Target, uroporphyrinogen-III synthase from Bacteroidota (possibly a single domain): MALKVKKVLISQPAPTTEKSPYYDIAEKYHMQLDFRPFIRVEGLDAKEFRQQRINIQDYTAVVFTAKTAIDHFFALCEEFRITMPETMKYFCISEAVALYLQKYIVYRKRKIFFSTTGKMDGLSTALAKHNKEKFIVPVSDVHTEDLTAVLDEKKINYTKAIMYRTVSNNITEEEILSYDMLVFFSPSGIVSLFKNAPHFKQDERAIGCFGASTAKAVRDAGLRLDCEAPLPGVPSMTAALESFIKENHKAK

Starting minibinder: MDAEEAYEKMKELLEEIKDLLSDEQKDFYDYLEEVVINLEIYVKNPGFHDIKDILEALRFIKEAYKNELANNPELKKKFEEMEDLLEELVEQE

Predicted structure:
């Protein structure tokens, strides 16, 4: 049966520019494309953070691997009314991350170390020279274990502290069912779909996705995958979408 | 290099490649532009994209346009710089 597609939910943030292949397709085929993410990142509140039994004040050094980790670390510090002592040392994955600290602290070169390679192994020497410090490592709930491999190799005393997480946005089942097509970009989006619509039935509604792990999540959930990228000859989500919509709009 | 620095370099490479392409090569440019857009989302919004999928997209573009790349060494060089940036990010994960 032909799936007539006029209204599409794109489950990711809107592009920051006004020019995008998505907007070109929407105009060409007279469609509505809504950028409506099923997931977001948010920081843990003090109550949630306390469940880890971590006291930020017990640590003498912090490792930062992203600007967003800095934001969430200092948000928790503010909530706990913690002021960073002048003795605190900061170890950053890059100079850009280190400079971002100025948003929150007075920048003291003797206390701030950064990798010039953009990788954690570029901190190896600084970490080894400061191996007596007690390190806290702010991370997300979906971080990889490679993040701490250098710390393990150098036998650094550290604690990973989850300070932000990927959570499901609230999107009503009625709103979800108003779309002719849903496009996903992560397995977490599929999890969020069923969290928001536990009885979701795909029926004639089209489902597209970007990425092999997301495609697997769609199929594992028992859904029909109608539009997939990247694939040989279909290297982008917009290419896959245009091809699918073109055939769909020709449907008998 | 961290992901944000890689993204800024990818934007610069995209602009340089735009100057090397004709209007007949709009599809090639559009595919590369989407790679850069996806990288922006990856950098600014944890959990939305897997960097390996972005690299795979670039490699499918490489295969689809292998003749154009072979016939323009400057374009090929800049494309390979894009590939190198994404490969470095994949290695960090």
């Amino acid at each position: 049966m032909a799936l007539k597609v006029k209204k599409v939910l794109i489950s990711q943030p809107a592009p920051t520019t006004e020019k995008s292949p998505y907007y070109d397709i929407a105009e060409k085929y007279h469609m509505q494309l809504d950028f409506r993410p099923f997931i977001r990142v948010e920081g843990l509140d003090a109550k949630e953070f306390r469940q880890q039994r971590i006291n930020i004040q017990d640590y003498t050094a912090v490792v930062f691997t992203a600007k967003t980790a800095i934001d969430h670390f200092f948000a928790l510090c503010e909530e706990f009314r913690i002021t960073m002592p002048e003795t605190m040392k900061y170890f950053c994955i890059s100079e850009a991350v280190a400079l971002y600290l100025q948003k929150y602290i007075v920048y003291r070169k003797r206390k701030i170390f950064f990798s010039t390679t953009g990788k954690m192994d570029g901190l190896s020497t600084a970490l080894a020279k400061h191996n007596k410090e007690k390190f806290i490592v702010p991370v997300s709930d979906v971080h990889t274990e490679d993040l701490t491999a250098v710390l393990d190799e150098k036998k650094i005393n550290y604690t990973k502290a989850i300070m932000y997480r990927t959570v499901s946005n609230n999107i009503t089942e009625e709103e979800i069912l108003s779309y002719d097509m849903l496009v996903f970009f992560s397995p977490s989006g599929i999890v969020s779909l069923f969290k928001n619509a536990p009885h979701f039935k795909q029926d004639e509604r089209a489902i597209g996705c970007f990425g092999a792990s997301t495609a697997k999540a769609v199929r594992d959930a028992g859904l029909r995958l109608d539009c997939e990228a990247p694939l040989p000859g279909v290297p982008s989500m917009t290419a896959a979408l245009e091809s699918f919509i073109k055939e769909n709009h020709k449907a008998k | 290099m961290d992901a944000e620095e890689a993204y800024e370099k990818m934007k610069e490479l995209l602009e340089e490649i735009k100057d090397l392409l004709s209007d007949e090569q709009k599809d090639f440019y559009d595919y590369l532009e989407e790679v850069v857009i996806n990288l922006e989302i990856y950098v600014k919004n944890p959990g939305f994209h897997d960097i390996k999928d972005i690299l795979e997209a670039l490699r499918f573009i490489k295969e689809a346009y292998k003749n154009e790349l072979a016939n323009n060494p400057e374009l090929k060089k800049k494309f390979e710089e894009m590939e190198d940036l994404l490969e470095e990010l994949v290695e960090q994960e």

All structures and binding changes described here were computational predictions, not measurements.

## Variant 1

With Y31D, D50F and E93Q, binding was expected to be stronger than that of the starting design, the initial baseline. On binder helix 2, Tyr31 had rested against target Pro235 and Ala239, whereas Asp31 hydrogen-bonded to target Ser236. On helix 3, Asp50 had lacked a steady partner, but Phe50 met target Phe185 and Phe210, a plausible gain from burying aromatic surface. Binder position 93 stayed peripheral. No replacement could be credited alone, and all three entered the baseline.

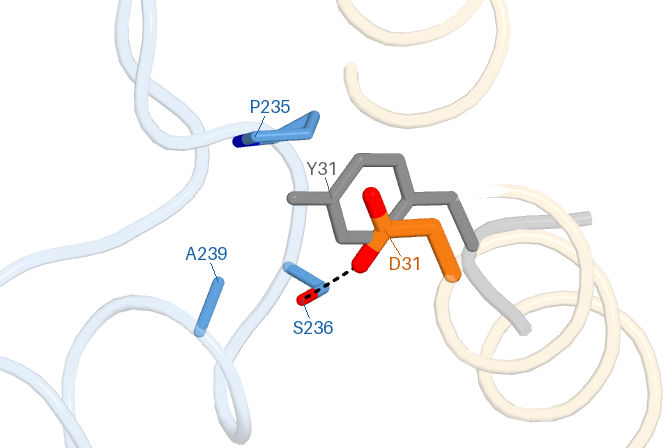
Y31D near target Pro235, Ser236 and Ala239, with the old side chain gray, the new one orange and target residues blue. Each close-up shows one of several predicted models, with close polar atoms joined by dashes; a bond that most other predictions lack is treated as absent in the text.

## Variant 2

After N38E, E40V and F60A, predicted binding fell far below the baseline's. Binder Phe60 had covered target Pro230, Leu231, Pro232 and Pro235, but the small Ala60 reached only Pro235. Val40 could not keep Glu40's hydrogen bond to target Thr16. Both losses probably outweighed Glu38's new contact with target Phe185.

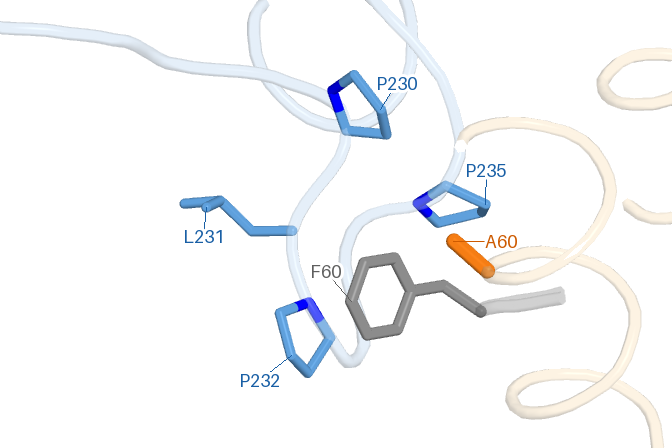
F60A beside target Pro230, Leu231, Pro232 and Pro235.

## Variant 3

For I37H, N38Y and F48M, the model indicated impaired binding. His37 and Tyr38 made fuller contact than their predecessors, His37 with target Pro15 and Tyr38 with target Phe185 and Phe210. In the binder's central loop, however, Met48 lost Phe48's contact with target Phe185, and the Glu40 hydrogen bond disappeared. Added contacts thus did not guarantee a gain, and the baseline stood.

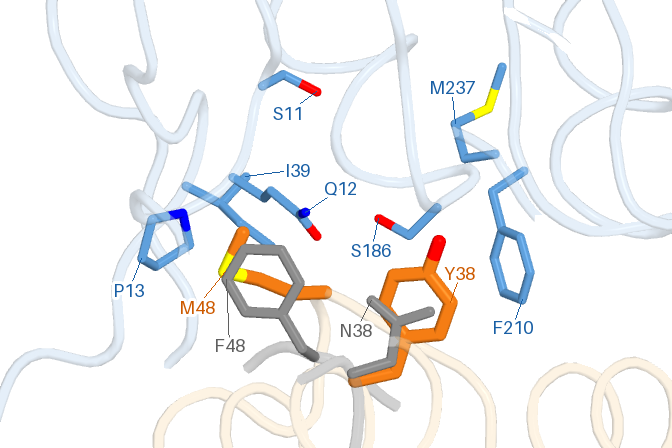
F48M and N38Y near target Gln12, Pro13, Ile39 and Phe210.

## Variant 4

The expected effect of D31S, F48D and F60L on affinity was detrimental. Binder Phe48 had nestled among target Gln12, Pro13, Pro37, Ile39 and Phe185, while Asp48 merely grazed target Ser186. A charged carboxylate was probably a poor match for this largely nonpolar surface. Ser31 also gave up the hydrogen bond to target Ser236, and Leu60 lost target Pro235.

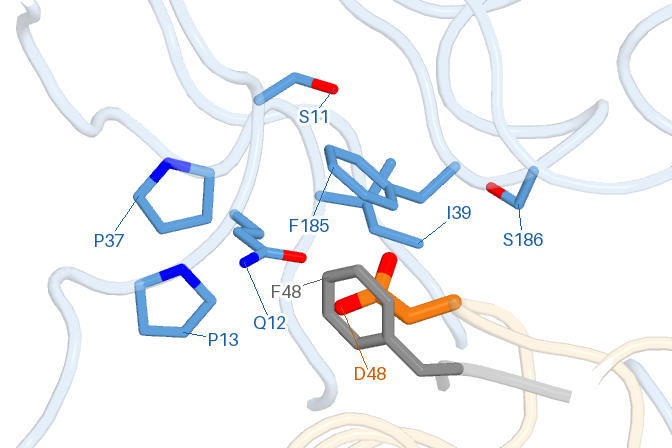
F48D among target Gln12, Pro13, Pro37, Ile39, Phe185 and Ser186.

## Variant 5

The variant carrying E34M, F48L and A57M was expected to bind more weakly than the baseline. Binder Glu34 had accepted hydrogen bonds from the backbone of target Met237 and Thr238, a natural role for a carboxylate at the start of a helix. Met34 offered only packing. Leu48 retained just target Pro13 and Ile39, and Met57 traded target Pro230 for Ser236. Binder Phe50 also lost its aromatic partners.

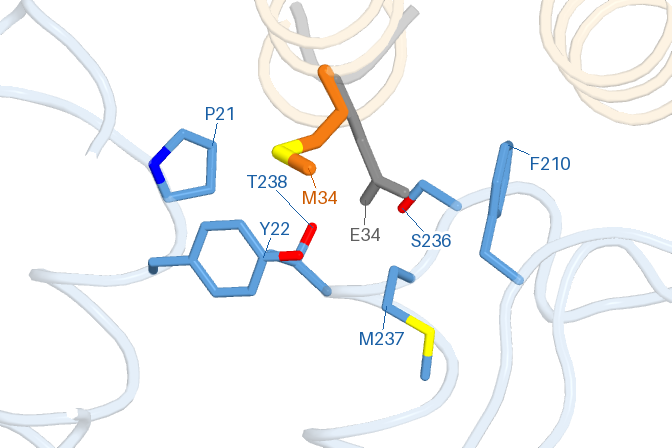
E34M near target Pro21, Tyr22, Ser236, Met237 and Thr238.

## Variant 6

With N38Q, F48L and A57R, modelled binding dropped sharply. Leu48 again covered less of the target than Phe48 had, while Gln38, like Asn38, made only glancing contact. Binder Ala57 had sat against target Phe210 and Pro230, but Arg57 kept only Phe210. A long, charged side chain may have fitted poorly in that nonpolar spot.

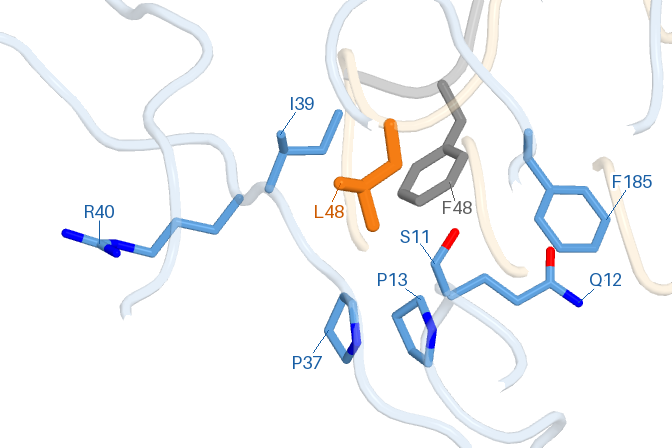
F48L beside target Gln12, Pro13, Pro37, Ile39 and Phe185.

## Variant 7

G47V, E88D and E91K left predicted binding essentially unaltered. In the binder's loop, Val47 settled against target Ile39, which Gly47 had only brushed. On helix 4, Lys91 lost Glu91's salt bridge to target Lys119, but Asp88 formed one instead. That handover may have preserved the charge pairing. The baseline was retained.

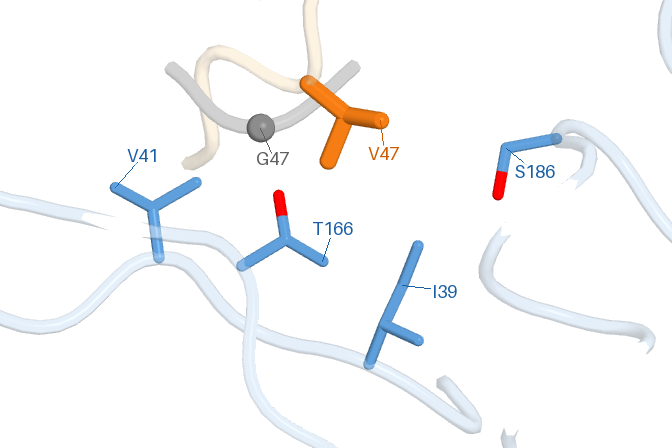
G47V near target Ile39, Val41, Thr166 and Ser186.

## Variant 8

The predicted effect of E33M, E91K and Q92I on affinity was beneficial. Binder Met33 kept Glu33's contact with target Pro21 and added target Lys19. Gln92 had lain against target Gly118, whereas the hydrophobic Ile92 met target Ile93 and Leu147. Lys91 exchanged its position's salt bridge for a backbone hydrogen bond with target Leu147.

E91K had brought no net gain in variant 7, so the new nonpolar contacts, or the combination, seemed the likelier explanation. All three replacements joined the baseline.

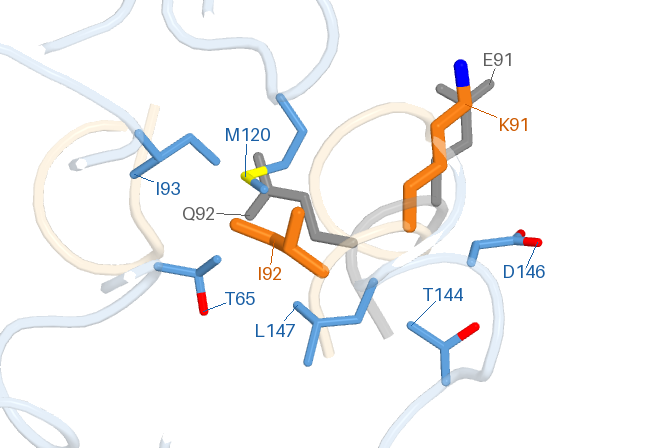
Q92I and E91K near target Ile93, Thr144 and Leu147, with the old binder laid onto the new pose.

## Variant 9

For D31K, E40P and A57P, binding was expected to be much weaker than the new baseline's. Lys31 lost the hydrogen bond to target Ser236, Pro40 lost target Thr16, and Pro57 no longer reached target Pro230. Proline also lacks the backbone NH that helices rely on, so placing it in binder helices 2 and 3 may have distorted both.

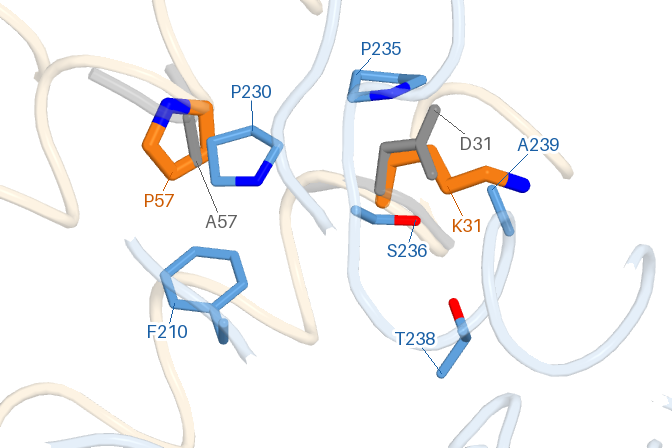
A57P and D31K near target Phe210, Pro230 and Ser236.

## Variant 10

After K26R, I41V and F60L, modelled binding moved neither up nor down, leaving the baseline in place. Arg26 preserved the salt bridge to target Asp24, Val41 still touched target Gln12 and Pro13, and Leu60 covered the same proline-rich stretch as Phe60. Leucine therefore appeared adequate here, pointing toward the other replacements as the trouble in variant 4.

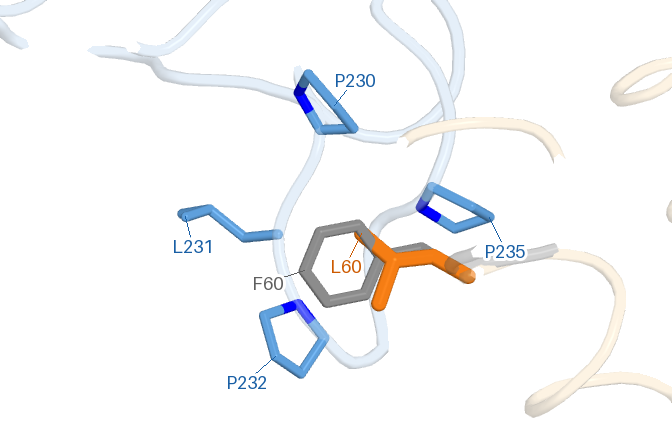
F60L beside target Pro230, Leu231, Pro232 and Pro235.

## Variant 11

The prediction for D30T, M33K and F50Y was impaired binding. Thr30 removed a like-charge pairing with target Asp24, but binder Lys26 also lost its salt bridge to that residue. Lys33 replaced Met33's packing with a hydrogen bond to the backbone of target Lys19. Tyr50 left target Phe185 and Phe210 for Pro187 and Ser213, perhaps because its hydroxyl was costly to bury.

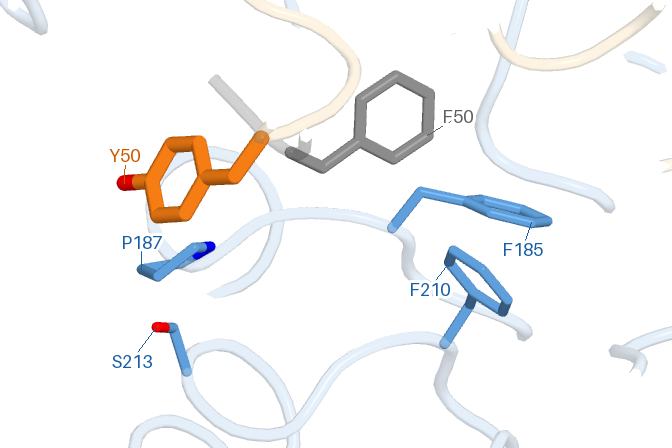
F50Y near target Phe185, Pro187, Phe210 and Ser213.

## Variant 12

No appreciable effect on affinity was expected from D53A, E56Y and I92V. Ala53 kept target Phe210 but lost Gly211, and Tyr56 touched target Pro230 more lightly than Glu56 had. Val92 retained target Ile93 while losing Leu147. These trimmed contacts seemed dispensable, and the baseline was unchanged.

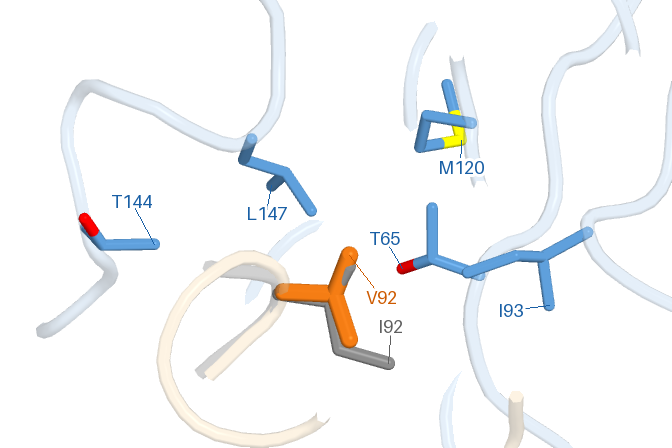
I92V near target Ile93, Met120 and Leu147.

## Variant 13

With E34H, D53V and E56A, expected binding was on par with the baseline's, and none was adopted. His34 lost Glu34's hydrogen bonds but made one to target Tyr22 and added packing against Tyr22 and Phe210, which may have compensated. Val53 kept Asp53's contacts, while Ala56 only skimmed target Pro230. Neither binder position 53 nor 56 appeared to need its charge.

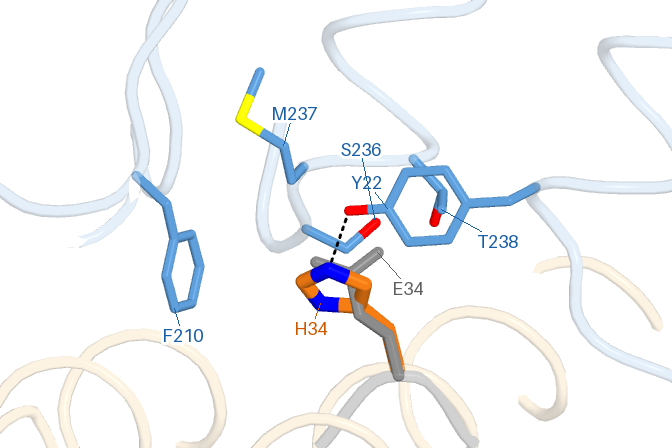
E34H among target Tyr22, Phe210, Ser236, Met237 and Thr238.

## Variant 14

After E40Q, A57E and E88F, predicted binding moved below the baseline's. Gln40 still touched target Thr16 but lost the hydrogen bond. Glu57 put a charge against target Phe210 and exchanged Pro230 for Ser236. Phe88 lay against target Gly118 and Lys119 but could not keep Glu88's salt bridge. Any of these losses could have contributed.

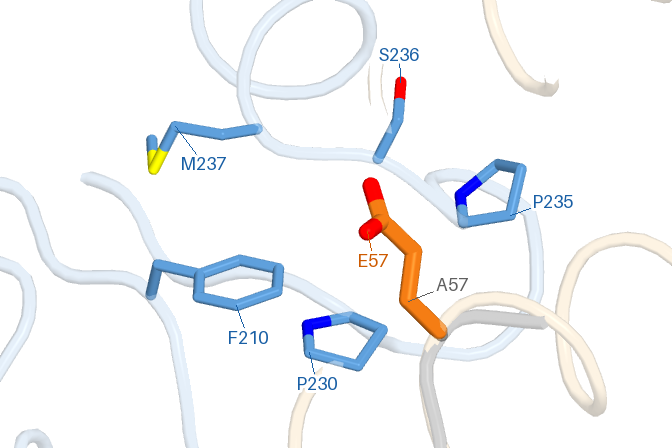
A57E near target Phe210, Pro230 and Ser236.

## What the predictions favored

The best design was variant 8, which carried Y31D, E33M, D50F, E91K, Q92I and E93Q and was predicted to bind far better than the start.

Final sequence: MDAEEAYEKMKELLEEIKDLLSDEQKDFYDDLMEVVINLEIYVKNPGFHFIKDILEALRFIKEAYKNELANNPELKKKFEEMEDLLEELVKIQ

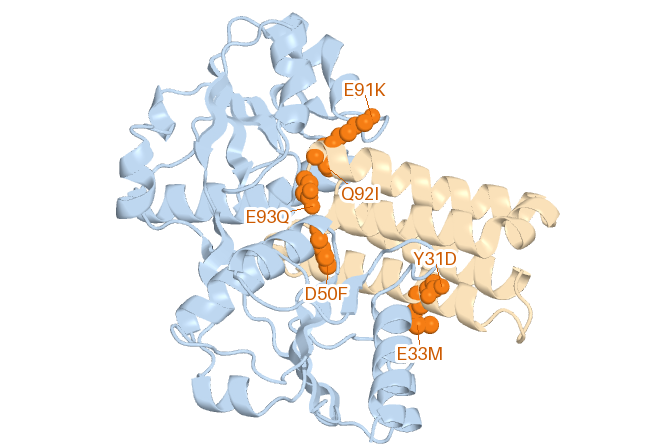
The final complex, with the target pale blue, the binder pale orange and side chains differing from the start as orange spheres.

Because replacements always came in groups, each preference was an inference. The predictions favored a nonpolar center: binder Phe48 against target Pro13, Ile39 and Phe185, binder Phe50 against target Phe185 and Phe210, and a small Ala57 against target Phe210 and Pro230. Binder position 60 suited phenylalanine or leucine over the target's Pro230 to Pro235 stretch. At the edges, they favored Met33 near target Pro21 and isoleucine or valine at binder position 92 against target Ile93.

The preferred polar contacts were binder Asp31 with target Ser236, Glu40 with target Thr16, Glu88 with target Lys119, and Glu34 with the backbone of target Met237 and Thr238, although His34 was tolerated. Binder positions 53 and 56 were permissive.

Every variant that replaced binder Asn38, Glu40, Phe48 or Ala57 had weaker predicted binding, though Asn38's slight contacts did not explain why. The predictions also argued against alanine at binder position 60, tyrosine at 50, charges in the nonpolar center and prolines within the contacting helices.